The target is an acyl-CoA thioesterase from Alphaproteobacteria.

Target sequence: MSRPGFRPRTAYRRWHPIVTRWNDNDAYGHVNNAVYYIWYDSAVNAVLIETGLLDIANGDTRTFAVASECRYAFPLAYPEPVAIGLSLQAIGRSSLTWQLGAFRDGVAEAAAEGSFVQVCVDRATQRPVAVPQGWRERLDAFLSELPAEPENAAWT

Starting binder: SDFLEDYDEEILEIIEEMIEEILELVEEEGENAAVVVADNYDELIELYEEAAKGWIVDRTLLLNLPVESEDGEEIRKFILALRRKEN

In silico complex, binder last:
């Protein structure tokens, strides 16, 4: 019954607002679980675009989403305001791993928590390439700081 | 296709770890856990609606692996790890 605590709002380095849509809700009146991946995808790419790293029109390096995980604490529903908190968990050789939380406006606890893994690809070939050095230098600012002690619900 | 041969070991290890976490849930929970897989969004919606009747979606994992193909097809897997609702 008890679930481990999700990361608090203070764990996240950046925030991305989501305007929920009528069609986000499933037949049970809650946001379909697959919609969260669309939110995560939008949030991480918005950061890359805003920093000037991802240049959709002219850049030589693009990103490709290869994996995403999401855990759910409680449902969200249109028309609730939602925000996605994100931090960069890891920069690998060719990969970026983001940590994300979905929060309802006015509620302290995360409704969902997930990860989103991108690989850098060459624009022309669409094959994996190393994360560019200029990306690494700029993305360091988004690396998550691990808490000294994780904020957890008691397991006992 | 051989698209997975283009990914380095780093990406495959990340995916393997995510899958292993789901398998550990199933092993630990026995009859109180289940795993279902959908290959597309429509199937995912159907599986989720069926699951909601007696299960809680504990977590989901999306794998989105491009396939070398002239049509640009992608292998997409949605994996749902479910826990039985308490009575």
């Amino acid at each position: 019954m008890s679930r481990p605590g999700f990361r608090p709002r203070t764990a996240y380095r950046r925030w991305h607002p989501i305007v929920t849509r009528w069609n986000d809700n499933d037949a049970y009146g809650h946001v379909n679980n697959a919609v969260y991946y669309i939110w995560y995808d939008s949030a991480v790419n918005a950061v890359l675009i805003e920093t000037g790293l991802l240049d959709i029109a002219n850049g030589d390096t693009r990103t490709f989403a290869v994996a995403s995980e999401c855990r759910y604490a409680f449902p969200l529903a249109y028309p609730e305001p939602v925000a996605i908190g994100l931090s960069l968990q890891a920069i690998g050789r060719s990969s970026l791993t983001w940590q994300l939380g979905a929060f309802r406006d006015g509620v302290a606890e995360a409704a969902a928590e997930g990860s989103f893994v991108q690989v850098c690809v060459d624009r022309a070939t669409q094959r994996p390439v190393a994360v560019p050095q200029g990306w690494r230098e700029r993305l360091d600012a988004f690396l998550s700081e691990l808490p000294a002690e994780p904020e957890n619900a008691a397991w006992t | 296709s051989d698209f997975l041969e283009d990914y380095d070991e780093e990406i495959l290890e990340i995916i393997e770890e995510m899958i292993e976490e789901i398998l550990e849930l199933v092993e630990e929970e026995g009859e109180n856990a289940a795993v279902v897989v959908a290959d597309n969004y429509d199937e995912l919606i159907e599986l989720y609606e069926e699951a909601a009747k007696g299960w809680i979606v504990d977590r989901t994992l999306l794998l989105n692996l491009p396939v070398e193909s002239e049509d640009g097809e992608e292998i997409r897997k949605f994996i749902l790890a479910l826990r039985r609702k308490e009575n």

All structures and outcomes here come from computed models of the complex, not from measurements.

## Round 1

I15→L + M18→G + E49→Q changes two first-helix residues at target A67, which I15 grazes and M18 lies against, and a glutamate resting on target Y28. The variant scores below the starting design, which remains the reference. L15 and G18 make no lasting contact, and Q49 only brushes the target. Glycine probably costs both packing and helix stability, though its effect is not isolated.

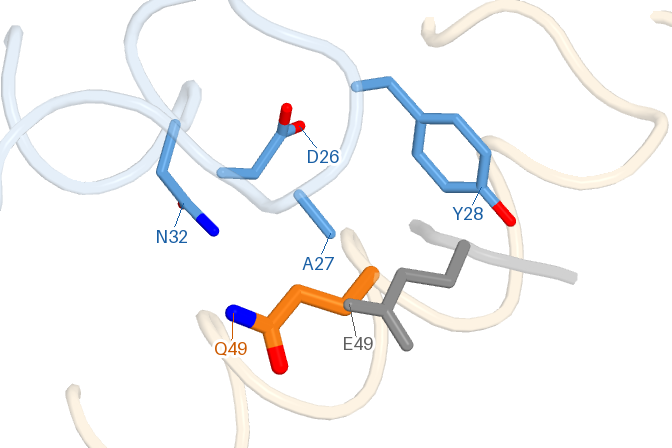
E49→Q near target D26, Y28 and N32, with the old side chain gray, the new one orange and target residues blue. Each close-up shows one of several predicted models, with close polar atoms joined by dashes; the text goes by what most predictions agree on, which may be fewer bonds.

## Round 2

In E10→Y + I14→Y + L63→F, the original E10 hydrogen-bonds to target R93, S94 and S95, I14 sits on target V117, and L63 skims target V66 and A67. The result is about level, and the reference stays. Y14 adds hydrogen bonds to target S115 and the E69 backbone, and F63 meets target A67, but Y10 loses the glutamate's bonds. Gains and losses may cancel.

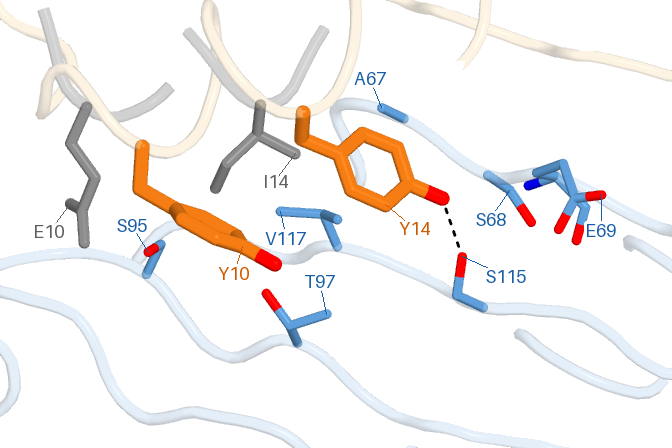
I14→Y and E10→Y with target A67, E69, S95, S115 and V117.

## Round 3

R59→Y + R83→L + E86→K replaces a strand arginine salt-bridged to target E69, another arginine near target R3, and a loop residue with no stable contact. The variant scores far below the reference and is dropped. It cannot be placed reliably on the target. Losing R59 may contribute, although its salt bridge also disappears in round 2 without a net penalty.

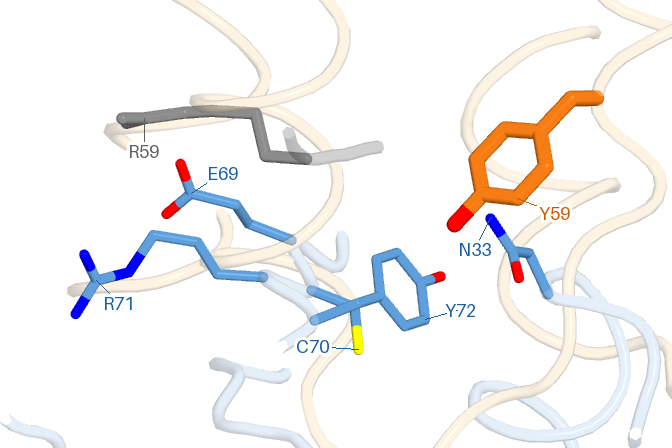
R59→Y overlaid on the reference pose, beside target E69, R71 and Y72.

## Round 4

Y48→M + N64→L alters a second-helix tyrosine lying on target N33 and a strand asparagine that touches target F64 and hydrogen-bonds to the A65 and V66 backbone. The modelled interface improves, and both substitutions enter the reference. M48 still covers target N33. L64 gives up the bond to target A65 but packs against A65 and V66, keeping the main-chain pairing. Binder D58 gains a backbone bond with target Y72. Longer strand pairing may help, but neither substitution can be credited alone.

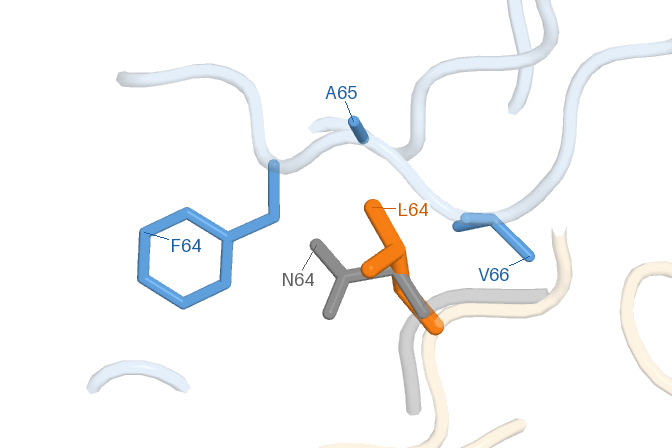
N64→L beside target F64, A65 and V66.

## Round 5

I11→L + D58→L + L63→F involves a helix residue nestled among target V66, S95 and V119, the aspartate paired with target Y72, and the lightly engaged L63. The modelled interface deteriorates sharply, and nothing is kept. No dependable pose emerges. Since F63 is tolerated in round 2, suspicion falls more on the other two substitutions.

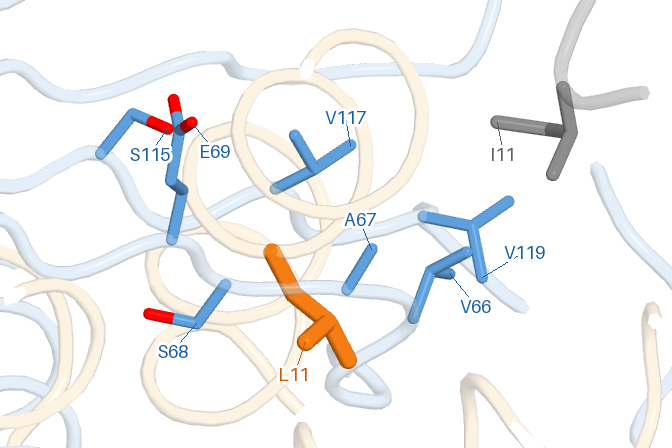
I11→L overlaid on the reference pose, among target V66, V117 and V119.

## Round 6

F3→D + I11→V + G30→D shortens the same isoleucine and changes two loop residues without steady target contacts. The variant scores about the same as the reference and is not adopted. V11 retains only target V119, suggesting that the isoleucine's wider packing is dispensable.

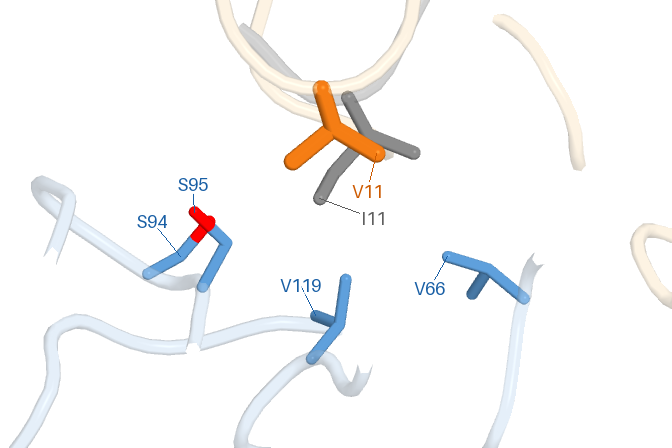
I11→V with target V66, S95 and V119.

## Round 7

I45→V + M48→E + L64→N acts on I45, which grazes target N32, M48, which covers target N33, and L64, which lies on target A65 and V66. It scores above the reference and replaces it. E48 adds a hydrogen bond to target N33 and N64 recovers its bond to the target A65 backbone, while V45 remains in faint contact. Matching polar groups on the target is a plausible reason, though the valine may also contribute.

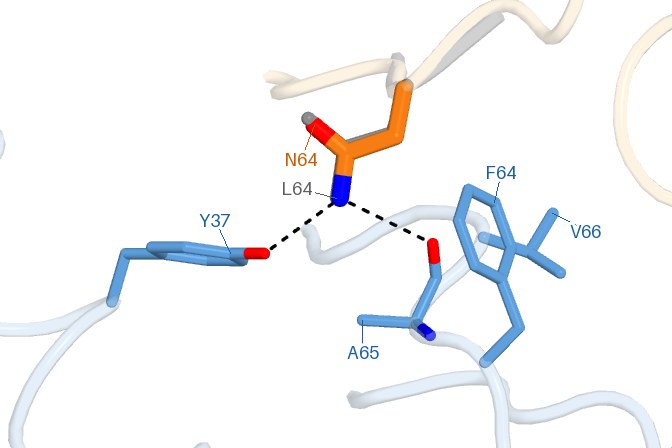
L64→N with target Y37, F64, A65 and V66.

## Round 8

E29→K + T60→S changes a helix glutamate hydrogen-bonded to target W155 and a strand threonine that pairs with target C70 while packing and hydrogen-bonding against Y72. The variant falls far below the reference and is discarded. Its placement is uncertain. Serine lacks threonine's methyl group and favors strands less, which could loosen the pairing, but the charge reversal may matter too.

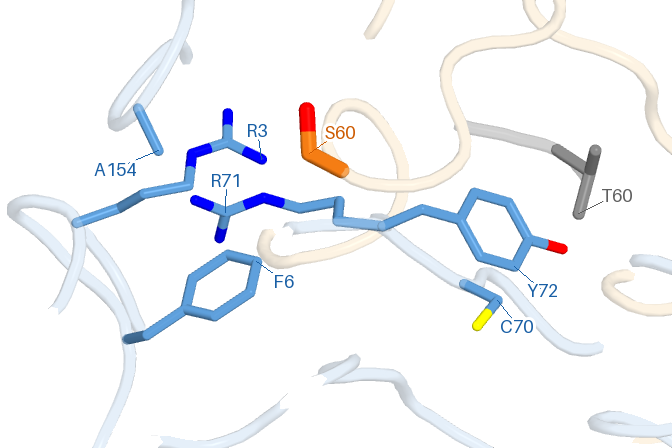
T60→S overlaid on the reference pose, near target C70, R71 and Y72.

## Round 9

Before Y7→F + E48→Y + L61→F, loop residue Y7 lies on target F64 and V66, E48 bonds to target N33, and L61 touches target E69. The modelled interface improves, making this the reference. The binder shifts: F7 meets target P128, F61 stays on target E69, and Y48 spans target N32, N33 and A34 while still bonding to N33. The unchanged binder Y41 now reaches target Y37 and I38 and hydrogen-bonds to D41. A better-seated second helix may explain the gain.

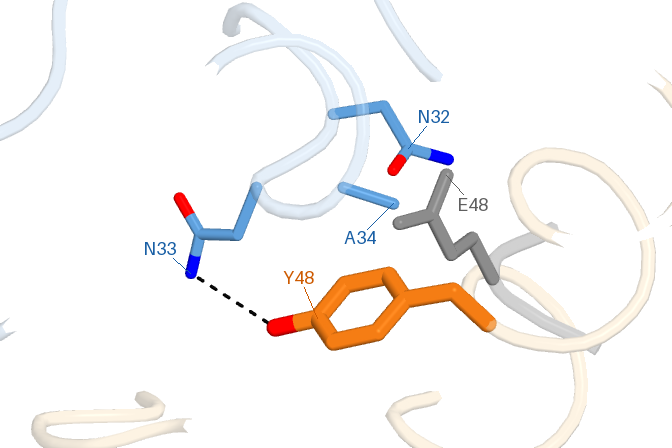
E48→Y at target N32, N33 and A34, with the old binder overlaid on the new pose.

## Round 10

F7→Y + I56→E + F61→L reverts the residues on target P128 and E69 and puts a charge at a loop position with no lasting contact. The variant scores above the reference, and all three substitutions carry forward. Y7 keeps target P128, L61 touches the target only lightly, and E56 finds no partner. Binder E74 gains a salt bridge to target R127, but contacts at the substituted sites do not explain the gain.

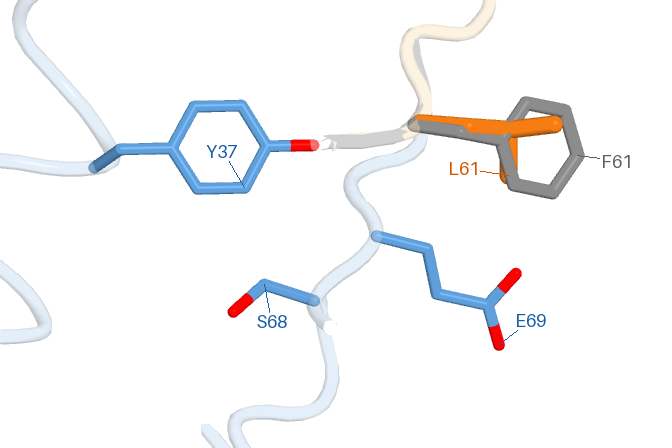
F61→L near target Y37, S68 and E69.

## Round 11

D8→N + Y41→H + Y48→D replaces a loop aspartate bound to target R93 and S94, plus the tyrosines on target Y37, I38 and D41 and on N32 through A34. The modelled interface deteriorates greatly, so the reference stands. In a shifted pose, N8 loses its partners and H41 merely brushes target A34. D48 hydrogen-bonds to target N32 and N33 but sits near D26. Lost aromatic packing, the missing salt bridge and charge repulsion could all contribute.

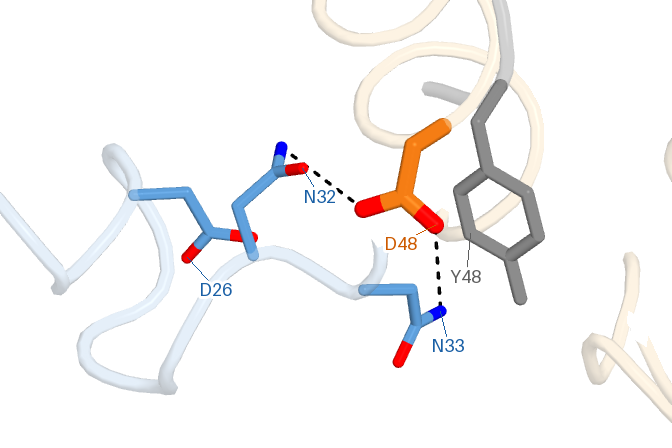
Y48→D near target D26, N32 and N33, with the old binder overlaid on the new pose.

## Round 12

For I11→K + E49→D, the outgoing I11 contacts target S95 and V119, while E49 touches target D26 and bonds to the A27 backbone. The modelled interface is about as good as before, and neither substitution is retained. K11 still lies on target V119, probably through its aliphatic stem. D49 bonds to target N32, perhaps offsetting repulsion from D26.

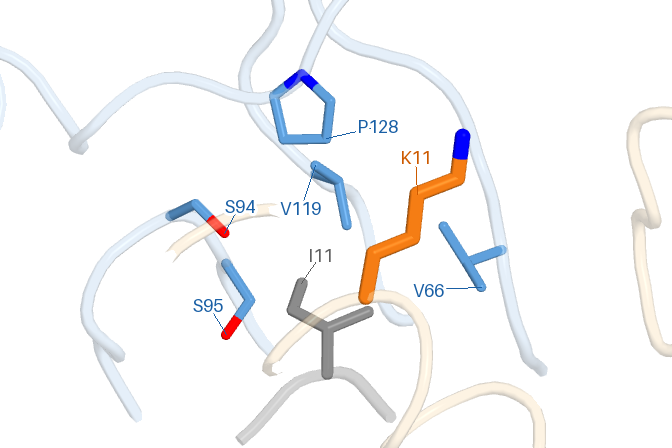
I11→K among target V66, S95, V119 and P128.

## Round 13

E10→D + L62→S + L80→F changes the glutamate at target G92 and R93 and two strand leucines resting on target Y37. This scores far below the reference and is set aside. D10 bonds to target R93 and S95, S62 keeps target Y37 and its backbone pairing with S68, and F80 moves to target N33. Reduced hydrophobic cover of target Y37 is a likely cause.

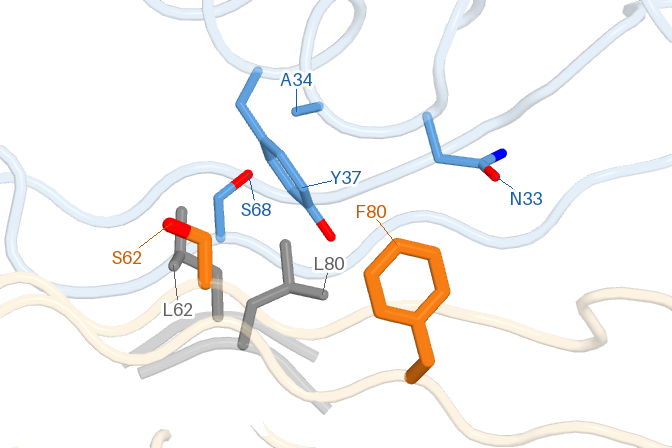
L62→S and L80→F with target N33, Y37 and S68.

## Round 14

E21→D + Y48→F + L63→Q shortens an acid near target E69, removes the hydroxyl from the tyrosine bonded to target N33, and makes the leucine skimming target V66 and A67 polar. A large deterioration follows, leaving the reference in place. With no trustworthy pose, the cause is unclear. Methionine works at position 48 in round 4 without a hydrogen bond, so the hydroxyl alone may not account for it.

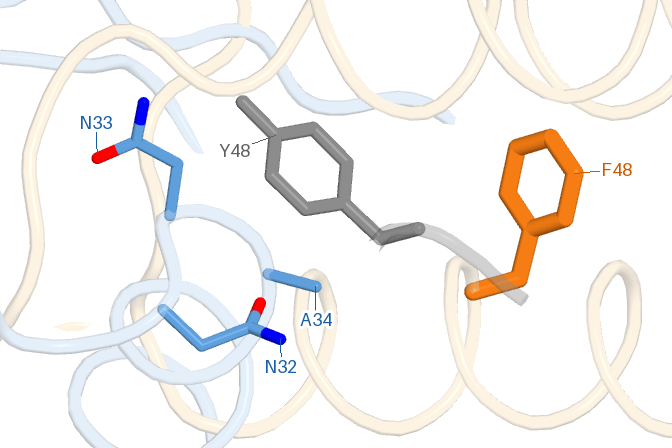
Y48→F overlaid on the reference pose, at target N32, N33 and A34.

## Round 15

E10→D + L61→F + E74→R revisits E10, at target G92 and R93, and L61, loosely at target E69, and reverses the charge paired with target R127. The variant roughly ties with the reference, which is retained. D10 makes only faint contact and R74 faces a like charge, while F61 settles on target E69. Either the lost polar contacts matter little or added strand packing compensates.

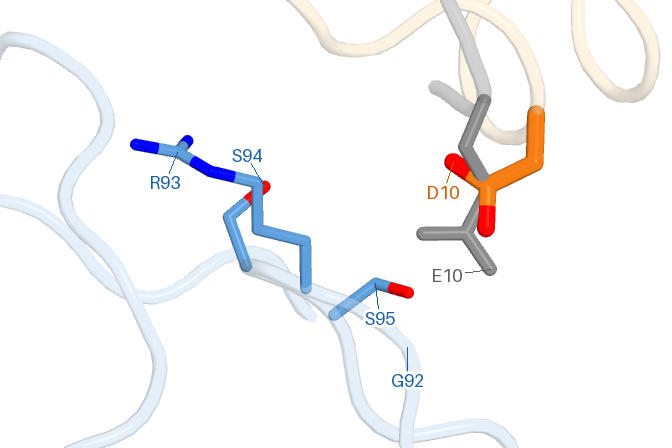
E10→D beside target G92, R93, S94 and S95.

## What the predictions favor

The best design is the reference from round 10: SDFLEDYDEEILEIIEEMIEEILELVEEEGENAAVVVADNYDELVELYEEAAKGWEVDRTLLLNLPVESEDGEEIRKFILALRRKEN

It scores far above the start, yet after the reversions it differs only by I45→V + I56→E, neither tested alone. V45 now packs against target N32, A34 and V35, while E56 has no steady contact.

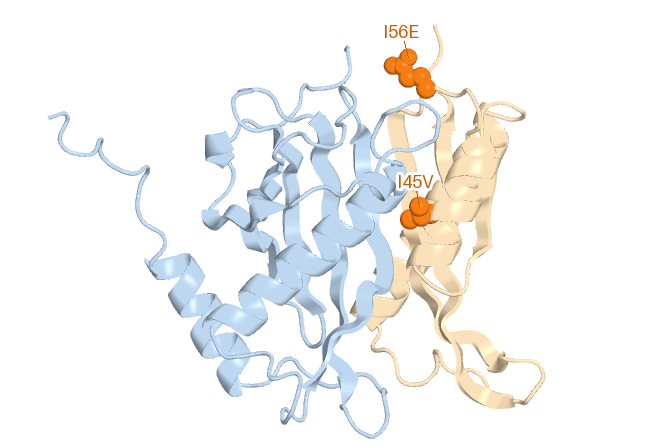
The final complex, with the target pale blue, the binder pale orange, and I45→V and I56→E as orange spheres.

The predictions favor a binder strand whose residues 58, 60, 62 and 64 pair with the backbone of target Y72, C70, S68 and V66, with threonine at 60 and leucines at 62 and 80 covering target Y37. On one side, they favor a helix presenting tyrosines at 41 and 48 and a compact valine at 45 to target N32 through D41, although methionine and glutamate at 48 also appear in improved designs. On the other, hydrophobic binder residues 14, 15 and 18 cover target V66, A67 and V117, while acidic D6 and D8 meet target R127 and R93.

Binder positions 10, 61 and 74 appear tolerant, and 11 accepts valine or lysine. The warnings come from combined substitutions and are therefore tentative: avoid glycine at 18, serine at 60 or 62, stripping the charged residues at 58 or 59, and trading the second helix's tyrosines for histidine at 41 and aspartate at 48.